Scientist: A glycine, with no side chain to cover it, lies in a helix at this site on a group-specific protein from the Bacillus cereus group.

The target is: MEIEALIVQPKEDVLICNLPCTLEVFEGVLGGNVSLMDLPYGYVLICKENKGKQINKVILKRNIEDTFIVVKKDGETGSVMGVKEEKDLLVDIFSKEHIVEEDFDVLVNVLC

The starting minibinder is: GRFRIRLTPIEPLKNEFDENLYELFQRYNEEAEREGFDGEESRQEIANLSAIAKILEDRGFRLEVD

Predicted structure:
């Protein structure tokens, strides 16, 4: 029921937390309704639905504002799941201020 | 008996994540106090409460369990 997820706060080091995998908890952590953005290799960015207070990262040419959560999506069911052995690589990716699609290519050799 | 988790910030809340997480903990804790901890639905709320409390404890909140 709990998953490992990345928590990416503006101007803070990336955190890995074990969170209950429910919409209510994700909304509580982010302080409002959430929106999902698909990322390469089946990752999902969970962010606030409404415009935030400050730019956090530029991801795939989009301004992502305030704190966001990174999780993975199960390719068969579409259900949200946790990050796994690749979590340290994900921390490196999301420590950048500007993230382009090619930055995710480091994951190819780990994900098989 | 009654199961209750109390968290007290040791330092001022540092950021929005800590504030949001603490507010979420308080909501679950108040619901648990009001409704009790004996039902199957209460078990999921208690599990959520415990997971959130652990994150807050790891971030410097003082944890007490009654």
């Amino acid at each position: 029921m709990e998953i490992e997820a990345l928590i990416v706060q503006p101007k803070e080091d990336v955190l890995i937390c074990n969170l209950p995998c429910t919409l209510e908890v994700f909304e509580g952590v982010l302080g409002g309704n959430v929106s999902l953005m698909d990322l390469p290799y089946g990752y999902v960015l969970i962010c606030k639905e409404n415009k935030g207070k400050q730019i956090n990262k530029v991801i795939l040419k989009r301004n992502i504002e305030d704190t966001f959560i990174v999780v993975k999506k199960d390719g068969e069911t579409g259900s949200v799941m946790g990050v796994k052995e690749e979590k340290d690589l994900l921390v490196d990716i999301f420590s950048k201020e500007h993230i382009v699609e090619e930055d995710f290519d480091v994951l190819v050799n780990v994900l098989c | 008996g009654r199961f209750r988790i109390r968290l007290t910030p040791i330092e001022p809340l540092k950021n929005e994540f800590d504030e949001n997480l603490y507010e979420l903990f308080q909501r679950y804790n108040e619901e648990a106090e009001r409704e009790g901890f004996d039902g199957e639905e209460s078990r999921q709320e208690i599990a959520n409460l415990s997971a959130i409390a652990k994150i807050l404890e790891d971030r410097g909140f003082r944890l007490e369990v009654d």

How do they meet?

Colleague: The binder's first helix runs over that glycine, target G28, and nearby E24, V25 and V29. Its second helix reaches target strand residues E2, C17 and P20. Every structure and outcome here is computed, with nothing measured at the bench. Mutations are always in the binder, and each variant is compared with the parent, the best design so far.

Scientist: Should I expect N to D at position 15, Y to F at 28, S to A at 42 and I to V at 55 to change binding?

Colleague: Predicted binding stays about the same, so the parent stays. In a loop, D15 hydrogen-bonds to target Q9 but sits near the like-charged E12. In the first helix, F28 loses the hydroxyl's bond to target E24 and adds contact with V25. In the second, position 42 stays off the target and V55 still meets target C17. Gains and losses may cancel.

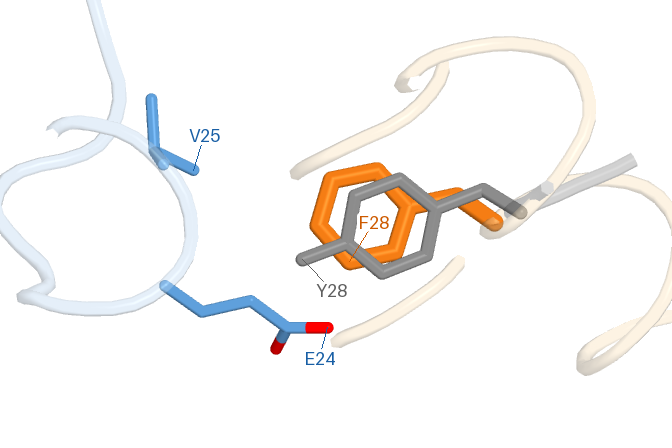
Y to F at position 28, with the old side chain gray, the new one orange, and target E24 and V25 blue. The close-ups each come from a single predicted structure, whose polar contacts are dashed; the description keeps to bonds found in a majority of the models.

Scientist: Would I to V at position 55 alone compromise the hold?

Colleague: Unlikely; the modelled hold is similar, and the parent stays. Valine is a carbon shorter but still reaches target C17.

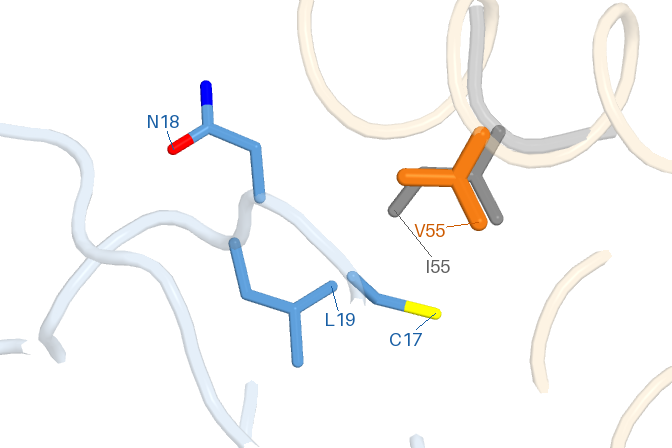
I to V at position 55, with target C17, N18 and L19.

Scientist: Does a variant with L to F at position 24, Q to M at 44, N to S at 48 and R to S at 59 bind less well?

Colleague: Yes, far less well in the prediction, so it is dropped. The parent's first-helix L24 covers target V25 and G28. In the second helix, N48 meets target P20 and V25, while Q44 and R59 make little or no contact. A ring at 24 may crowd the target helix, but the variant cannot be placed reliably enough to tell.

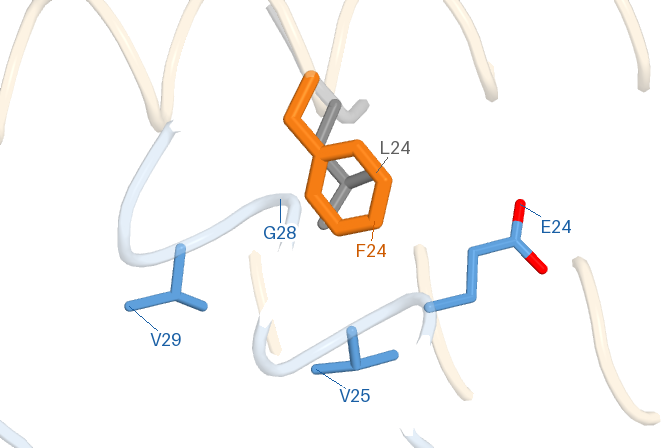
L to F at position 24, with target V25 and G28.

Scientist: What happens to predicted affinity with E to D at position 16?

Colleague: It holds steady, and the parent stays. The shorter side chain loses the first helix's salt bridge to target K48, suggesting that this pairing adds little.

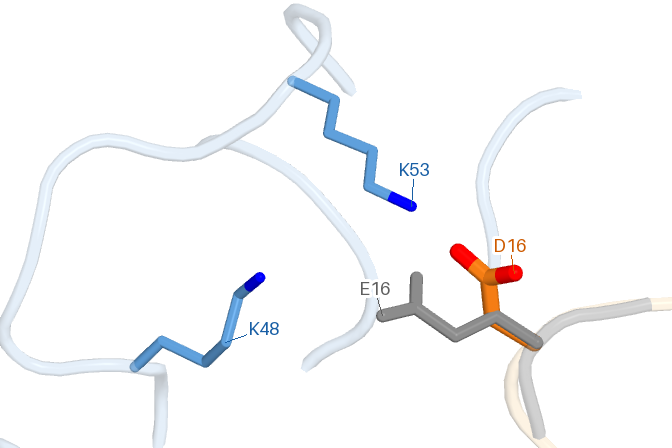
E to D at position 16, with target K48 and K53.

Scientist: Should N to R at position 20 leave binding intact, or change it?

Colleague: Leave it intact, by prediction, with no change of parent. First-helix N20 hydrogen-bonds to the backbone of target V29. Arginine gives that up but stretches along V29, L30 and G31, while binder F17 gains a backbone hydrogen bond to target Q9, which may compensate.

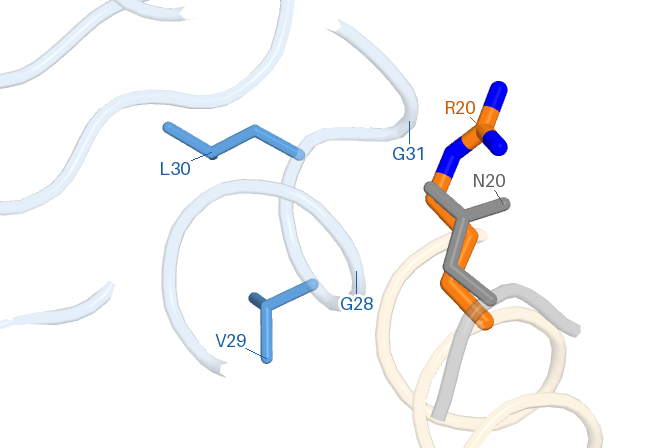
N to R at position 20, with target V29, L30 and G31.

Scientist: Would N to M at position 20 loosen the hold?

Colleague: Yes, the predicted hold is far weaker, so N20 stays. No dependable bound structure emerges. Arginine also loses the bond to target V29, so that loss alone is no explanation. Perhaps this stretch of target backbone needs a polar neighbor.

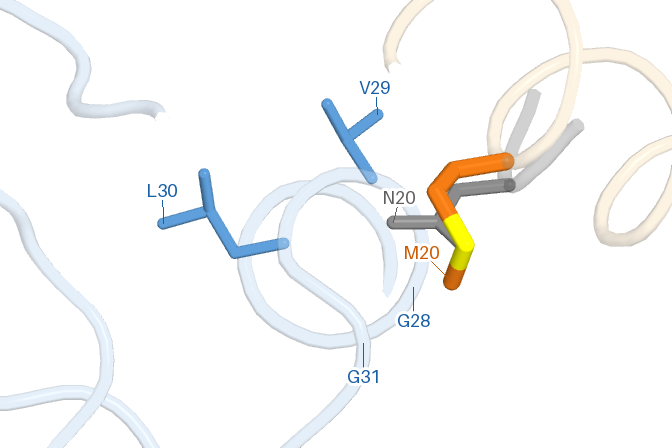
N to M at position 20, with target G28 through G31.

Scientist: Is binding weaker with L to F at position 21, L to I at 24, A to P at 51 and I to F at 55?

Colleague: Yes, predicted binding is much weaker, and the parent stands. Its first-helix L21 grazes target V29 and L24 covers V25 and G28; its second-helix A51 meets target E2 and P20, and I55 meets C17. Proline could disrupt the helix and the rings could clash, but the new contacts are uncertain.

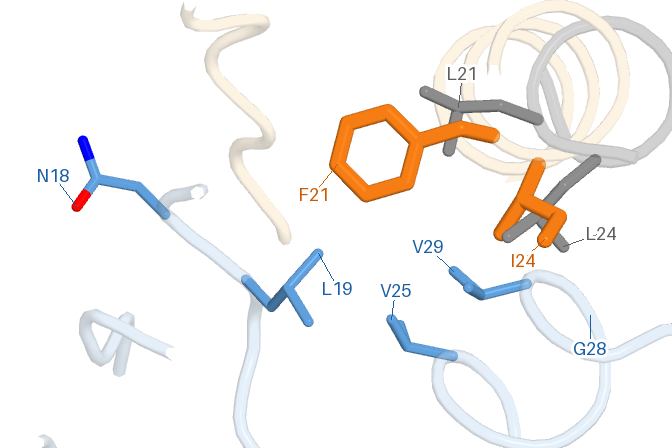
L to I at position 24 and L to F at 21, with target V25, G28 and V29.

Scientist: Describe the predicted affinity after Q to L at position 44.

Colleague: It is about level, so Q44 stays. Neither side chain keeps contact with the target, and a new contact between binder Y28 and target V25 brings no evident benefit.

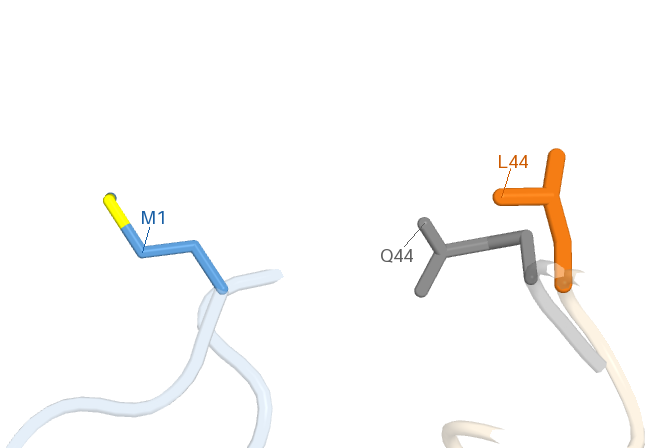
Q to L at position 44, with target M1.

Scientist: Should I expect a change from L to M at position 21, Y to F at 28 and I to V at 55?

Colleague: Yes, predicted binding improves, and this becomes the parent. Flexible M21 settles against target V29, which leucine only grazes. F28 trades the hydrogen bond to target E24 for packing across E24 and V25. V55 only skims the target around C17, and binder E31 nears the like-charged target E24. Methionine is a plausible contributor, since the other mutations appear in neutral variants, but it is not isolated.

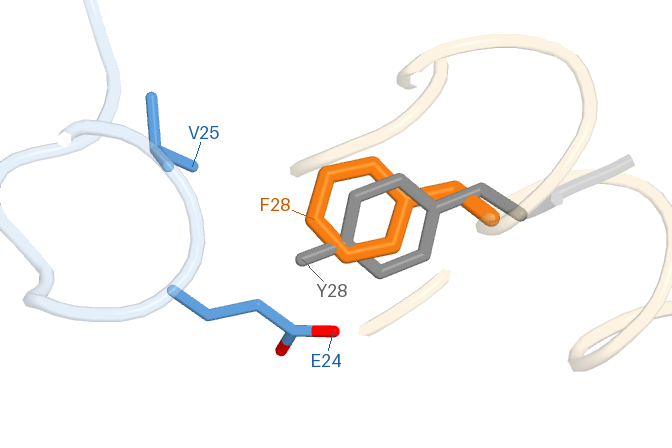
Y to F at position 28, with target E24 and V25.

Scientist: Would F to L at position 17, E to A at 30, E to K at 35 and A to S at 51 compromise the hold?

Colleague: Unlikely; the modelled hold tightens, making this the parent. First-helix L17 keeps target I7 and Q9 but loses L15, C17, V29 and the backbone bond to Q9. S51 retains alanine's contacts, and its hydroxyl bonds to target E2's carboxylate. Positions 30 and 35, in the first helix, stay off the target. The new bond may help, though the gain belongs to the set.

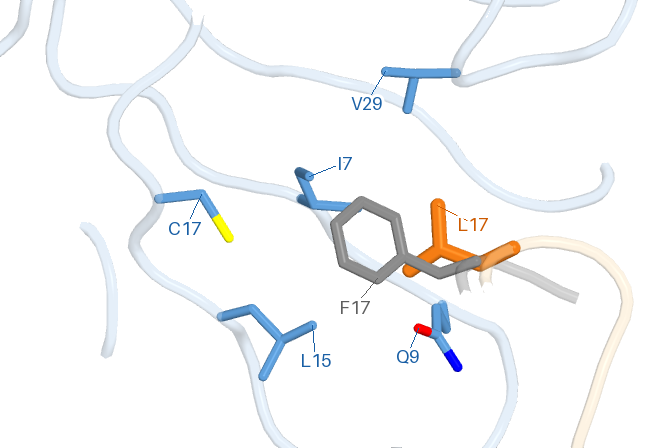
F to L at position 17, with target I7, Q9, L15, C17 and V29.

Scientist: Does a variant with L to F at position 24, R to K at 27 and R to F at 59 bind less well?

Colleague: Yes, it is predicted to bind far less well and is discarded. Its placement is unresolved. In the parent, first-helix R27 just brushes target G28, as R59 does Q9 and L15. Phenylalanine at 24 again accompanies a large loss, perhaps because space over target G28 is limited.

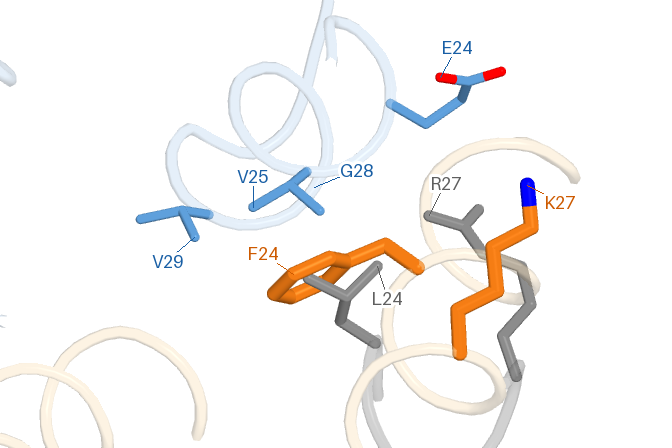
L to F at position 24 and R to K at 27, with target V25 and G28.

Scientist: How does predicted affinity respond to L to M at position 17, S to A at 51 and V to G at 55?

Colleague: It falls sharply, and the parent stays. The new contacts, including methionine's near target I7, are unknown. Alanine cannot keep serine's bond to target E2, though earlier parents manage without it. Glycine removes the side chain facing target C17 and may destabilize the second helix.

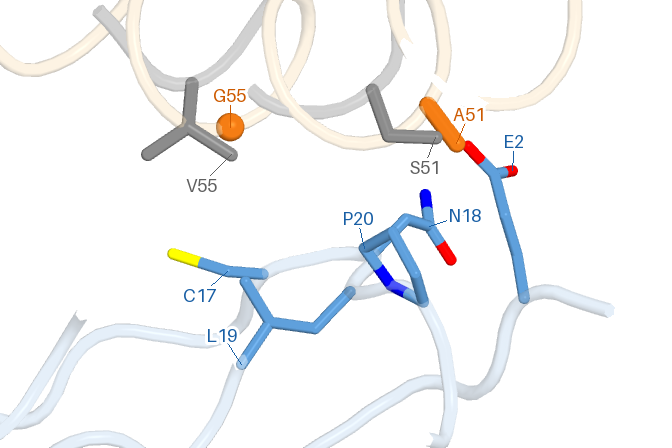
S to A at position 51 and V to G at 55, overlaid on the parent's pose, with target E2, C17 and P20.

Scientist: Should L to E at position 17, L to Q at 24 and R to Y at 59 change binding?

Colleague: Yes, much for the worse in the prediction, so none is kept. There is no trustworthy complex to inspect. Position 59 is peripheral, but the leucines cover target I7, V25 and G28, where burying polar groups would probably be costly.

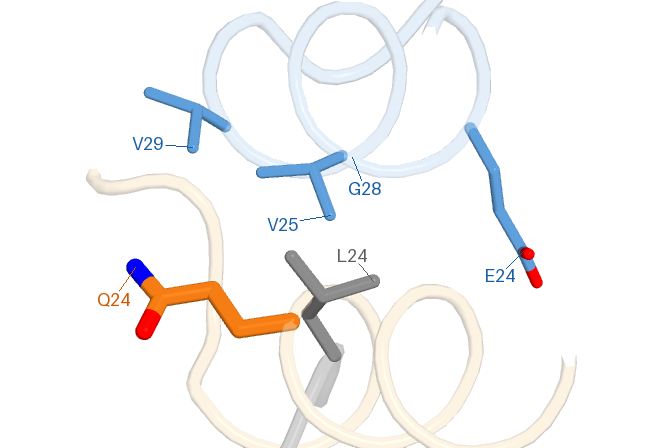
L to Q at position 24, overlaid on the parent's pose, with target V25 and G28.

Scientist: Would N to T at position 20, M to L at 21 and F to K at 28 weaken the hold?

Colleague: Yes, the computed hold weakens greatly, and the parent remains. With the docking uncertain, I can only infer that threonine may miss target V29's backbone, leucine may lose methionine's fit against V29, and lysine may cover target V25 poorly.

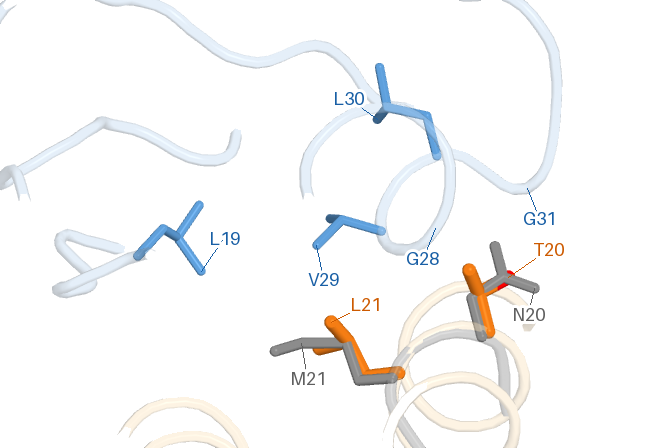
N to T at position 20 and M to L at 21, overlaid on the parent's pose, with target G28 through G31.

Scientist: Is binding poorer with E to I at position 16, R to N at 27, F to R at 28 and S to I at 51?

Colleague: Yes, far poorer by prediction, so the parent stays. The variant's orientation is unclear. E16 and R27 are marginal in the parent, but arginine removes the ring against target E24 and V25, and isoleucine puts bulk where serine bonds to target E2. Either could hurt.

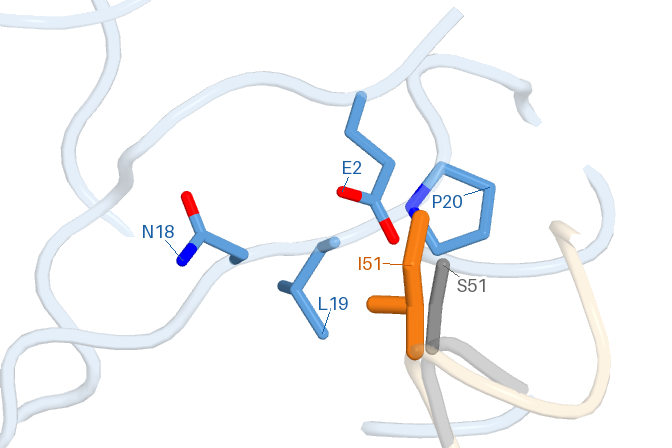
S to I at position 51, overlaid on the parent's pose, with target E2 and P20.

Scientist: What does E to R at position 19 do to predicted affinity?

Colleague: It rises, and this variant becomes the parent. Neither residue at this first-helix position makes lasting contact with the target, so the contacts do not explain it. The charge reversal might suit a target that is acidic overall.

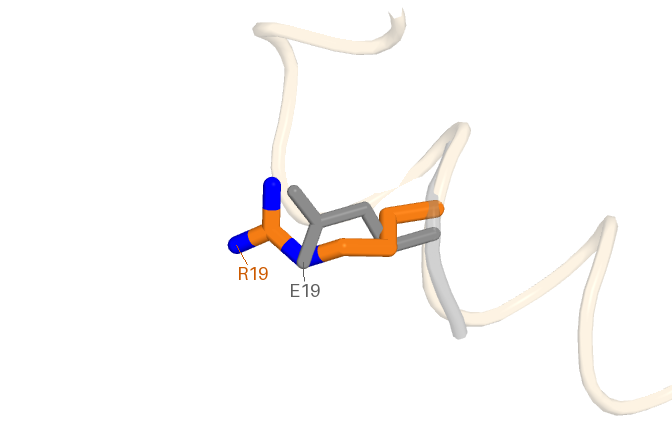
E to R at position 19, with no target residue close enough to draw.

Scientist: Should R to E at position 43, N to H at 48 and L to A at 49 leave binding intact, or change it?

Colleague: Predicted binding stays intact, and the parent is retained. All lie in the second helix, where H48 rests on target P20 as asparagine does, and positions 43 and 49 remain off the interface.

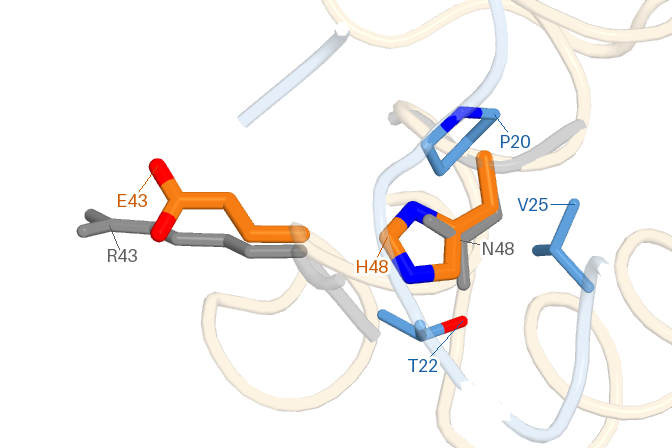
N to H at position 48 and R to E at 43, with target P20, T22 and V25.

Scientist: Would L to I at position 17, N to D at 20 and L to M at 24 compromise the hold?

Colleague: Yes, the expected hold is far weaker, and they are dropped. No reliable arrangement emerges. Aspartate cannot donate asparagine's hydrogen bond to target V29's backbone, and the reshaped side chains at 17 and 24 may fit target I7 and G28 less well.

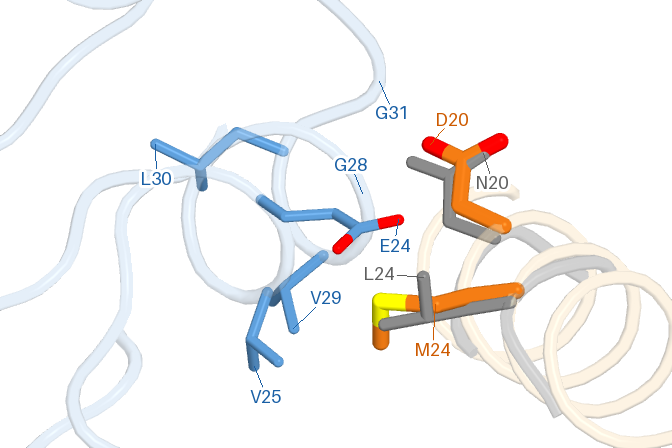
N to D at position 20 and L to M at 24, overlaid on the parent's pose, with target V25, G28 and V29.

Scientist: Does a variant with N to Y at position 15, N to L at 20, L to Y at 24 and F to Y at 28 bind less well?

Colleague: Yes, predicted binding drops steeply, and the parent stays. The mutations remove amides bonded to target Q9 and V29, enlarge the side chain over target G28, and restore the starting Y28. Lost bonds and crowding are plausible causes, but the modelled complex is too uncertain to decide.

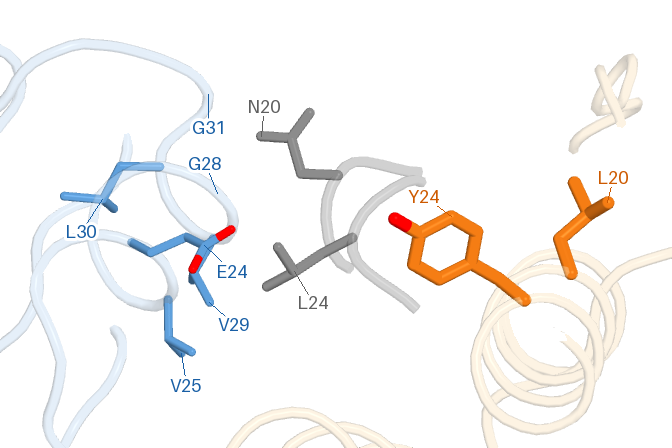
N to L at position 20 and L to Y at 24, overlaid on the parent's pose, with target V25, G28 and V29.

Scientist: Which design is best overall?

Colleague: The parent carrying L17, R19, M21, F28, A30, K35, S51 and V55. It is predicted to bind far better than the start, with a confidently modelled interface.

Its sequence is: GRFRIRLTPIEPLKNELDRNMYELFQRFNAEAERKGFDGEESRQEIANLSSIAKVLEDRGFRLEVD

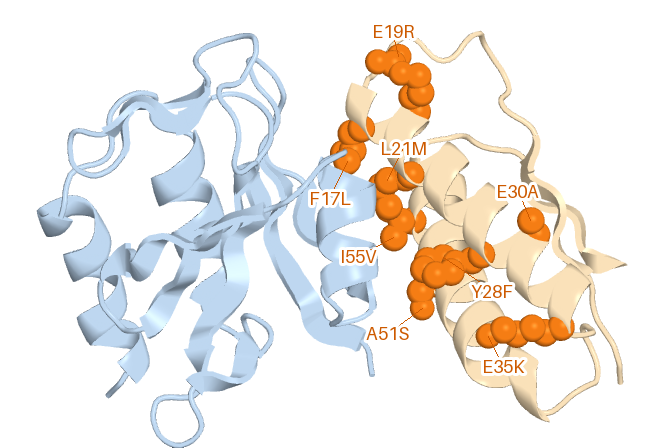
The final complex, with the target pale blue, the binder pale orange and side chains that differ from the start as orange spheres.

Scientist: What does this target want from a binder?

Colleague: The predictions favor a nonpolar face on the first helix: L17 against target I7, L24 over target V25 and G28, and F28 against target E24 and V25, possibly helped by M21. Around it they favor hydrogen bonds from N15 to target Q9, N20 to target V29's backbone and a small S51 to target E2. Valine or isoleucine at 55 suits target C17, asparagine or histidine at 48 suits target P20, and arginine is preferred to glutamate at 19.

They argue for keeping position 20 as asparagine or arginine, and directly against methionine there. Less certainly, since these mutations come in groups, they favor avoiding any replacement of L24, charge at 17 or 28, proline or bulk at 51, and glycine or a ring at 55.